The binder covers a largely helical patch on its target, a Sel1 repeat family protein from unclassified Gammaproteobacteria. Nonpolar side chains share this surface with glutamines and several acidic residues, and neighboring loops complete the site.

Target sequence: MKINLRAALLLTTLFIVNTDLMAQSSRFEAGIAAMNRGRYAVAFRSWLPLAEAGMPEAQLNLGKLYQSGQGVDLDLEKAFYWFEQAASADLAEAHLNMGVMYLEGLGVDTDISAALRGFQFAAEQDLARGKFMLGKMMFEGLGIEQDVFEARKLFLEAAKTGYAEAQFAYAYLAQSGAGIVAPERRFSWLSSKEDFGDPLIAYVWSQLAYRNGFQTEDNVQLYEIAYIMIGERREDVDLEQIIARCVETQYEDCPTK

Starting minibinder, 63 residues: MKDVRSIFLELKELLEEYPGDVEKQLEYLKNSDDDWLRSIYMFYKDKEPEVVLDFFKEASELV

All structures and outcomes here are computed, and none is measured. Each candidate makes one mutation in the incumbent, the best design so far.

## Candidate 1: Trp36Phe

Q: Binder Trp36, in helix 3, nestles among target Tyr172, Gln175, Ser176, Leu222 and Ile225. What does Trp36Phe do?

A: The modelled interface improves, and this becomes the incumbent. Phenylalanine keeps much the same neighbors, apart from Ser176 in this model, so a smaller ring may fit the space more comfortably.

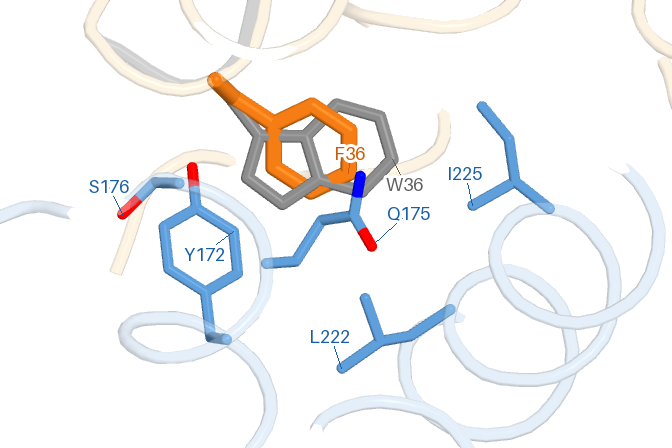
Trp36Phe (old side chain gray, new orange) with target Tyr172, Gln175, Ser176, Leu222 and Ile225 (blue). These views use one predicted model apiece and draw its polar contacts as dashes; the text follows the consensus of the predictions, so the two can differ.

## Candidate 2: Phe43His

Q: Farther along helix 3, binder Phe43 touches target Pro199 and Met229. How does Phe43His fare?

A: Predicted affinity increases, and the mutation is kept. Histidine retains both contacts and adds a hydrogen bond to the Met229 backbone. A compact ring with a polar edge seems to suit this spot.

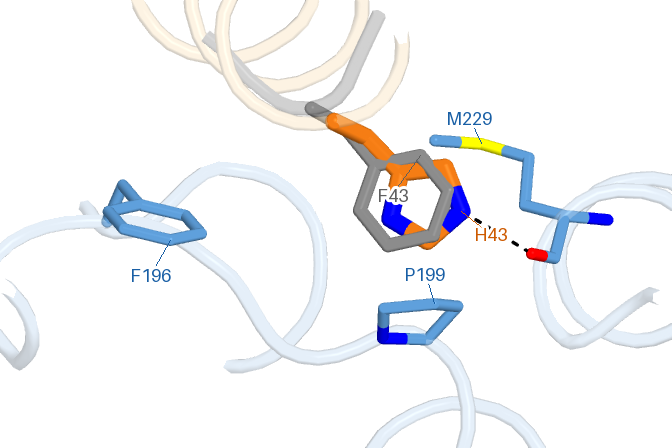
Phe43His with target Phe196, Pro199 and Met229.

## Candidate 3: Phe55Gln

Q: Binder Phe55, in helix 4, lies against target Ile225, Ile228 and Met229. What follows from Phe55Gln?

A: It scores below the incumbent. Glutamine reaches only Ile228, binder Phe36 loses target Ile225, and contacts shift along binder helix 1. This greasy cluster probably needs the broad nonpolar face of the ring.

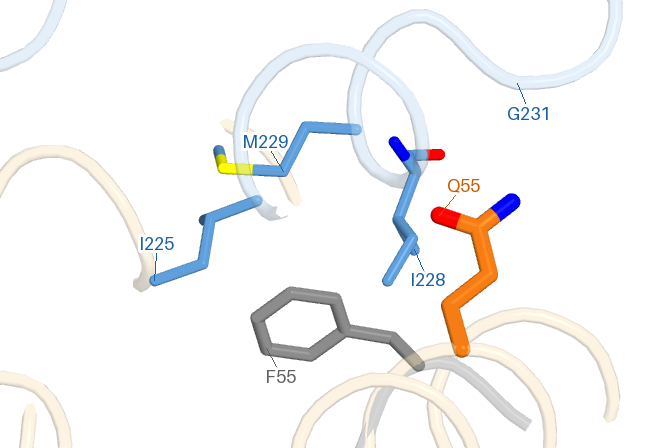
Phe55Gln with target Ile225, Ile228 and Met229.

## Candidate 4: His43Tyr

Q: Binder His43 touches target Pro199 and Met229 and hydrogen-bonds to the latter's backbone. What about His43Tyr?

A: Predicted affinity is lower, so histidine stays. Tyrosine keeps these interactions and even adds a hydrogen bond to target Arg233, so the contacts do not explain the loss. The longer side chain may be harder to accommodate.

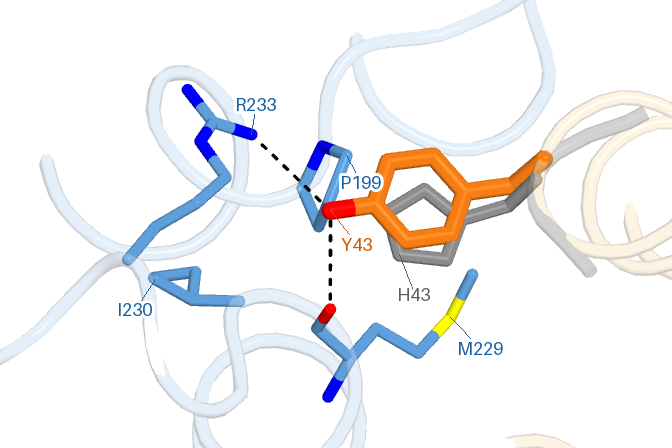
His43Tyr with target Pro199, Met229 and Arg233.

## Candidate 5: Arg5Lys

Q: In helix 1, binder Arg5 makes a salt bridge with target Glu217 and a backbone hydrogen bond to target Gln221. Does Arg5Lys matter?

A: It is predicted to be harmless, but brings no gain and is not kept. The backbone bond survives while the salt bridge goes, suggesting that the bridge contributes little.

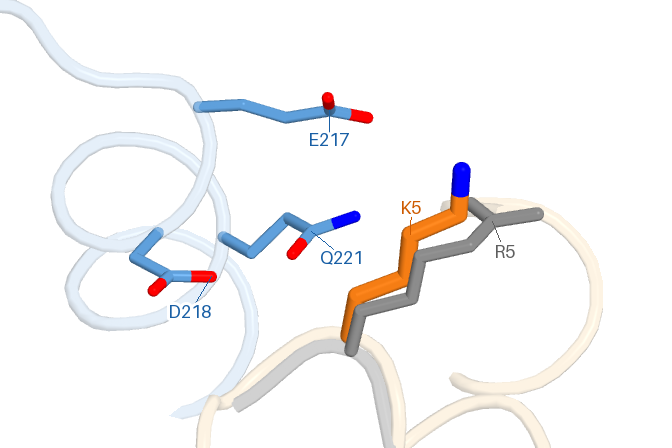
Arg5Lys with target Glu217, Asp218 and Gln221.

## Candidate 6: Arg38Tyr

Q: Binder Arg38, in helix 3, has no consistent partner on the target. What happens with Arg38Tyr?

A: The candidate scores about level with the incumbent, which stands. Tyrosine meets target Phe196, while binder Phe36 loses a contact with target Ser176 that comes and goes between models. The changes may cancel, or both may be minor.

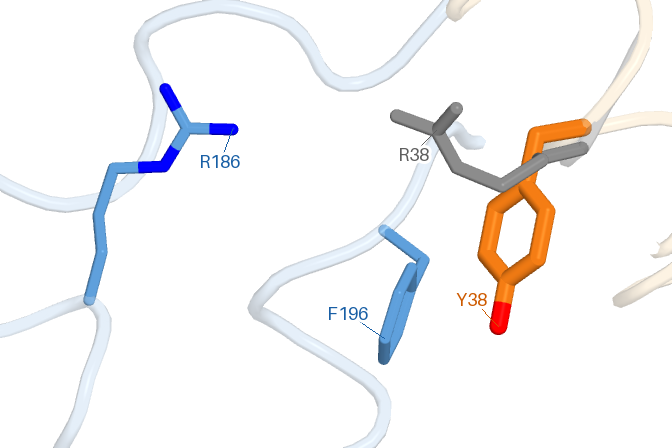
Arg38Tyr with target Arg186 and Phe196.

## Candidate 7: His43Asp

Q: The ring of binder His43 rests on target Pro199 and Met229, bonding to the Met229 backbone. How does His43Asp compare?

A: It scores far below the incumbent and is dropped. The binder can no longer be placed reliably, so its contacts are unknown. Plausibly, aspartate fails because it has no ring and, when charged, cannot donate a hydrogen bond to a backbone carbonyl.

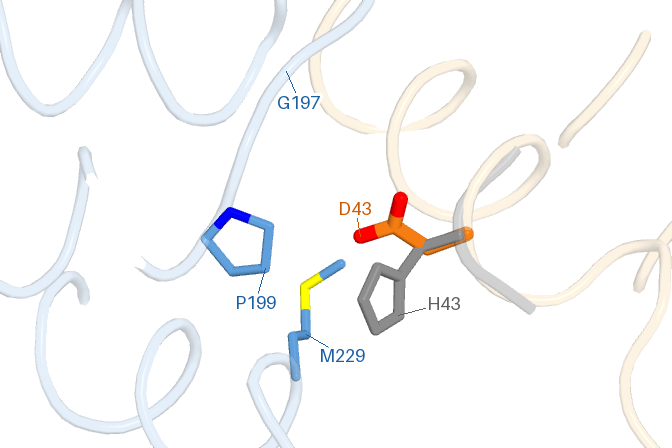
His43Asp with target Gly197, Pro199 and Met229.

## Candidate 8: Tyr44Glu

Q: Binder Tyr44, in helix 3, leans on target Met229. What is the effect of Tyr44Glu?

A: The modelled interface deteriorates sharply, and tyrosine stays. Glutamate only grazes Met229. A charged carboxylate is probably a poor substitute for an aromatic ring beside this nonpolar side chain.

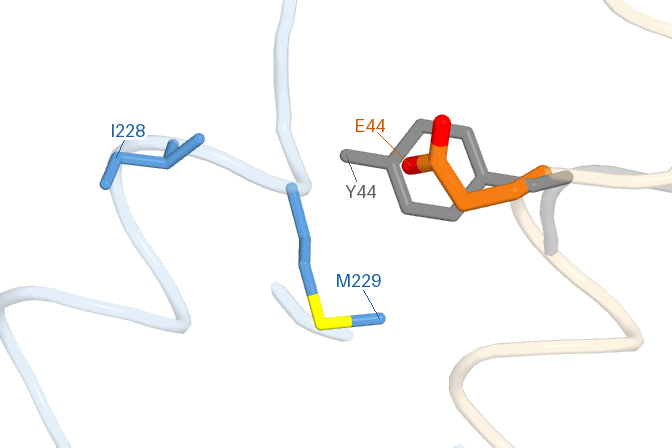
Tyr44Glu with target Ile228 and Met229.

## Candidate 9: Phe8Leu

Q: In helix 1, binder Phe8 contacts target Gln221 and Ile225. Where does Phe8Leu land?

A: Predicted affinity is much higher, making this the new incumbent. Leucine keeps both partners. Elsewhere, binder Val4 and Arg5 gain backbone hydrogen bonds to target Asp218, and binder Leu62 reaches target Ile225. Less bulk may let the binder settle closer.

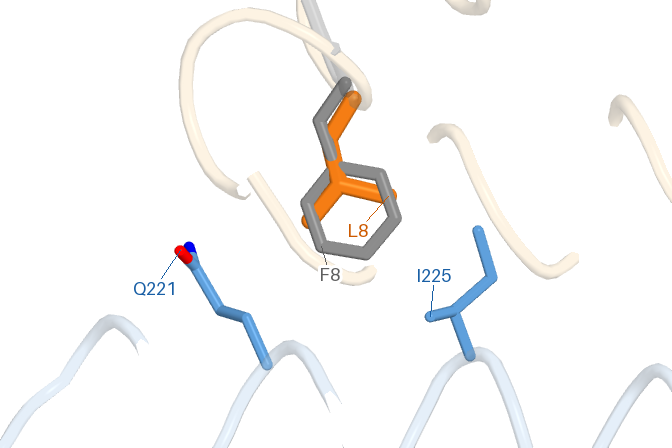
Phe8Leu with target Gln221 and Ile225.

## Candidate 10: Glu58Lys

Q: Binder Glu58, in helix 4, touches target Ile228. What does reversing the charge with Glu58Lys do?

A: Predicted affinity is essentially unchanged, and glutamate remains. Lysine also touches Ile228, so the contact likely depends on the side chain's hydrocarbon stem more than on its charge.

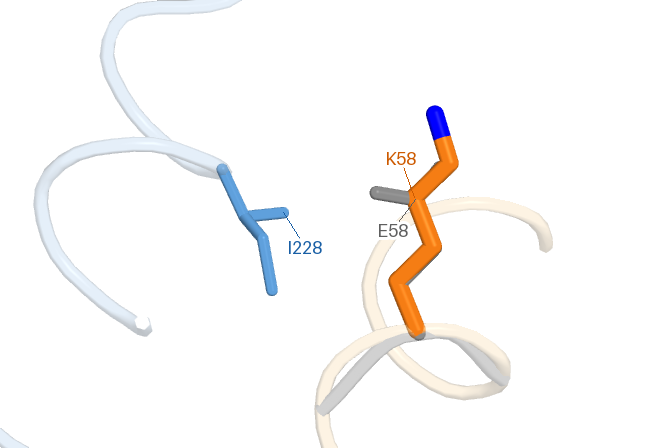
Glu58Lys with target Ile228.

## Candidate 11: Lys2Arg

Q: Lys2, in the binder's opening loop, forms a backbone hydrogen bond to target Tyr172. How does Lys2Arg perform?

A: It roughly ties with the incumbent and is set aside. The bond persists, as might be expected of a backbone interaction. Binder Met1 picks up target Leu173, without evident benefit.

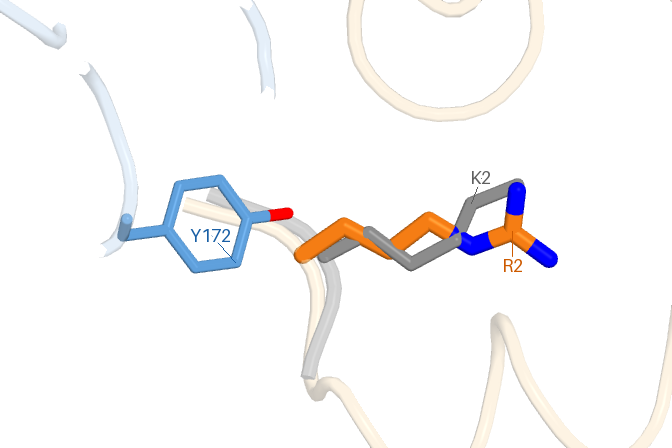
Lys2Arg with target Tyr172.

## Candidate 12: Met42Tyr

Q: Binder Met42, in helix 3, sits against Phe196 in a target loop. What comes of Met42Tyr?

A: The modelled interface neither improves nor deteriorates appreciably, so methionine stays. Tyrosine meets the same residue, and either side chain apparently supplies enough nonpolar surface.

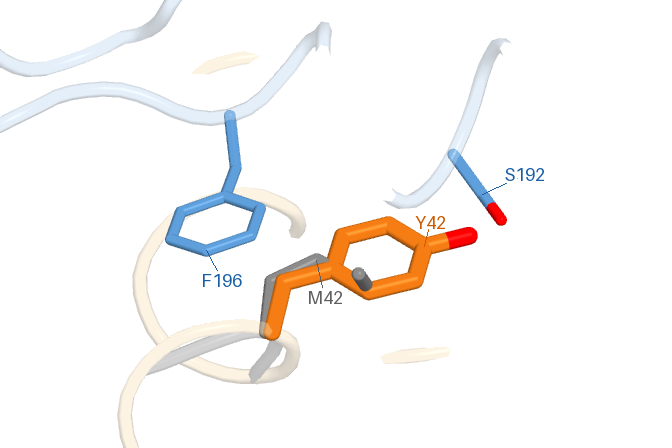
Met42Tyr with target Ser192 and Phe196.

## Candidate 13: Ile40Val

Q: Binder Ile40, also in helix 3, touches target Met229. Does Ile40Val make a difference?

A: The trim is predicted to be harmless, though it is not adopted. Valine still reaches Met229, which suggests that the extra carbon is dispensable.

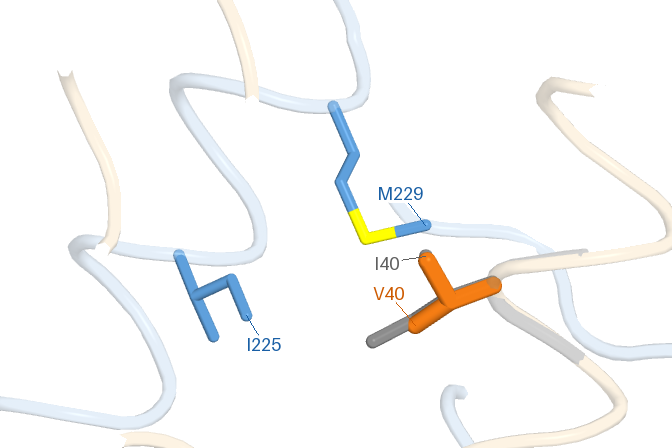
Ile40Val with target Ile225 and Met229.

## Candidate 14: Tyr44Phe

Q: Binder Tyr44 lies against target Met229. What if Tyr44Phe removes its hydroxyl?

A: Predicted affinity holds steady, and the incumbent stands. Phenylalanine preserves the contact, although binder Met1 loses target Ala169. Together with the glutamate result, this points to the ring as the useful part.

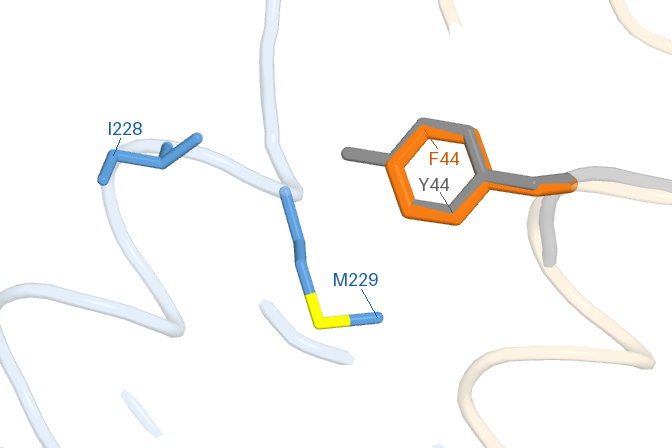
Tyr44Phe with target Ile228 and Met229.

## Candidate 15: Asp35Gln

Q: Binder Asp35, in helix 3, contacts target Ser176 and Ala178. How does Asp35Gln score?

A: It comes out about even with the incumbent and is not carried forward. Glutamine touches only Ala178, so neither the charge nor the Ser176 contact appears essential here.

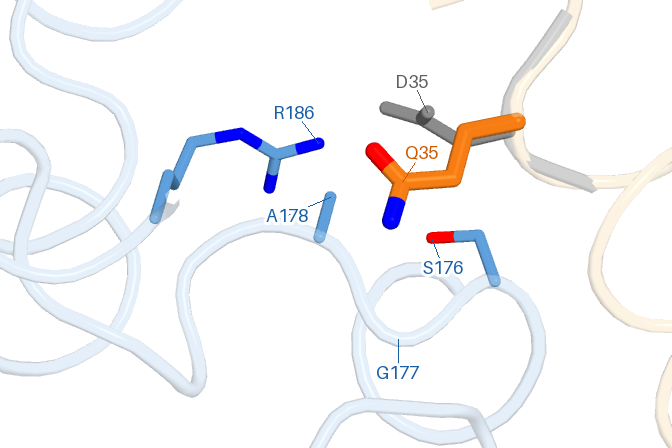
Asp35Gln with target Ser176, Ala178 and Arg186.

## Candidate 16: Asp35Glu

Q: Asp35Glu lengthens the same binder side chain beside target Ser176 and Ala178 while keeping its charge. What is the result?

A: Predicted affinity hardly moves, and aspartate stays. Glutamate touches Ala178 and hydrogen-bonds to its backbone but gives up Ser176. Competition from water may limit the new bond's value.

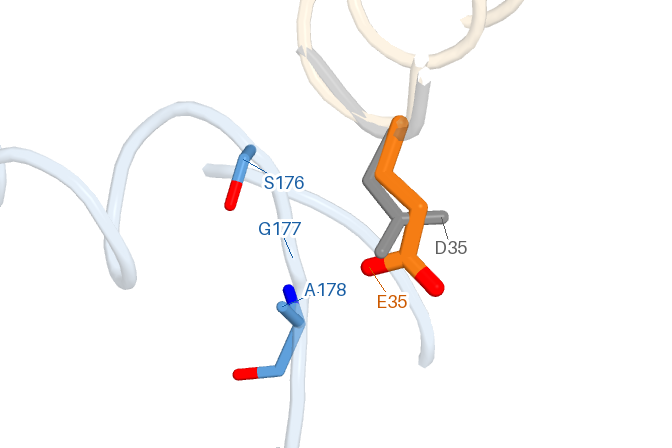
Asp35Glu with target Ser176, Gly177 and Ala178.

## What the target wants

The best design is candidate 9, carrying Phe8Leu/Trp36Phe/Phe43His. It scores far above the start, and its interface is modelled with confidence.

Final sequence: MKDVRSILLELKELLEEYPGDVEKQLEYLKNSDDDFLRSIYMHYKDKEPEVVLDFFKEASELV

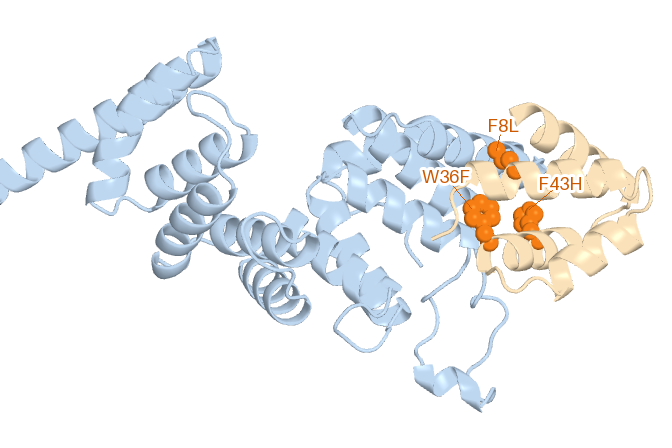
The final complex, with the target pale blue, the binder pale orange and the Phe8Leu/Trp36Phe/Phe43His side chains as orange spheres.

The predictions favor nonpolar cover for target Ile225, Ile228 and Met229, from side chains of the appropriate size. On the binder, leucine is strongly preferred to phenylalanine at position 8, and phenylalanine is preferred to tryptophan at 36. Position 55 favors phenylalanine over glutamine, and 44 accepts either tyrosine or phenylalanine. At 43, histidine is the best residue tried, probably because it combines a small ring with a hydrogen bond to the target's backbone.

Binder positions 2, 5, 35, 38, 40, 42 and 58 tolerate the substitutions tried, without predicted gain. The models argue most strongly against acidic residues at 43 and 44, and also against glutamine at 55 and extra bulk at 8, 36 and 43.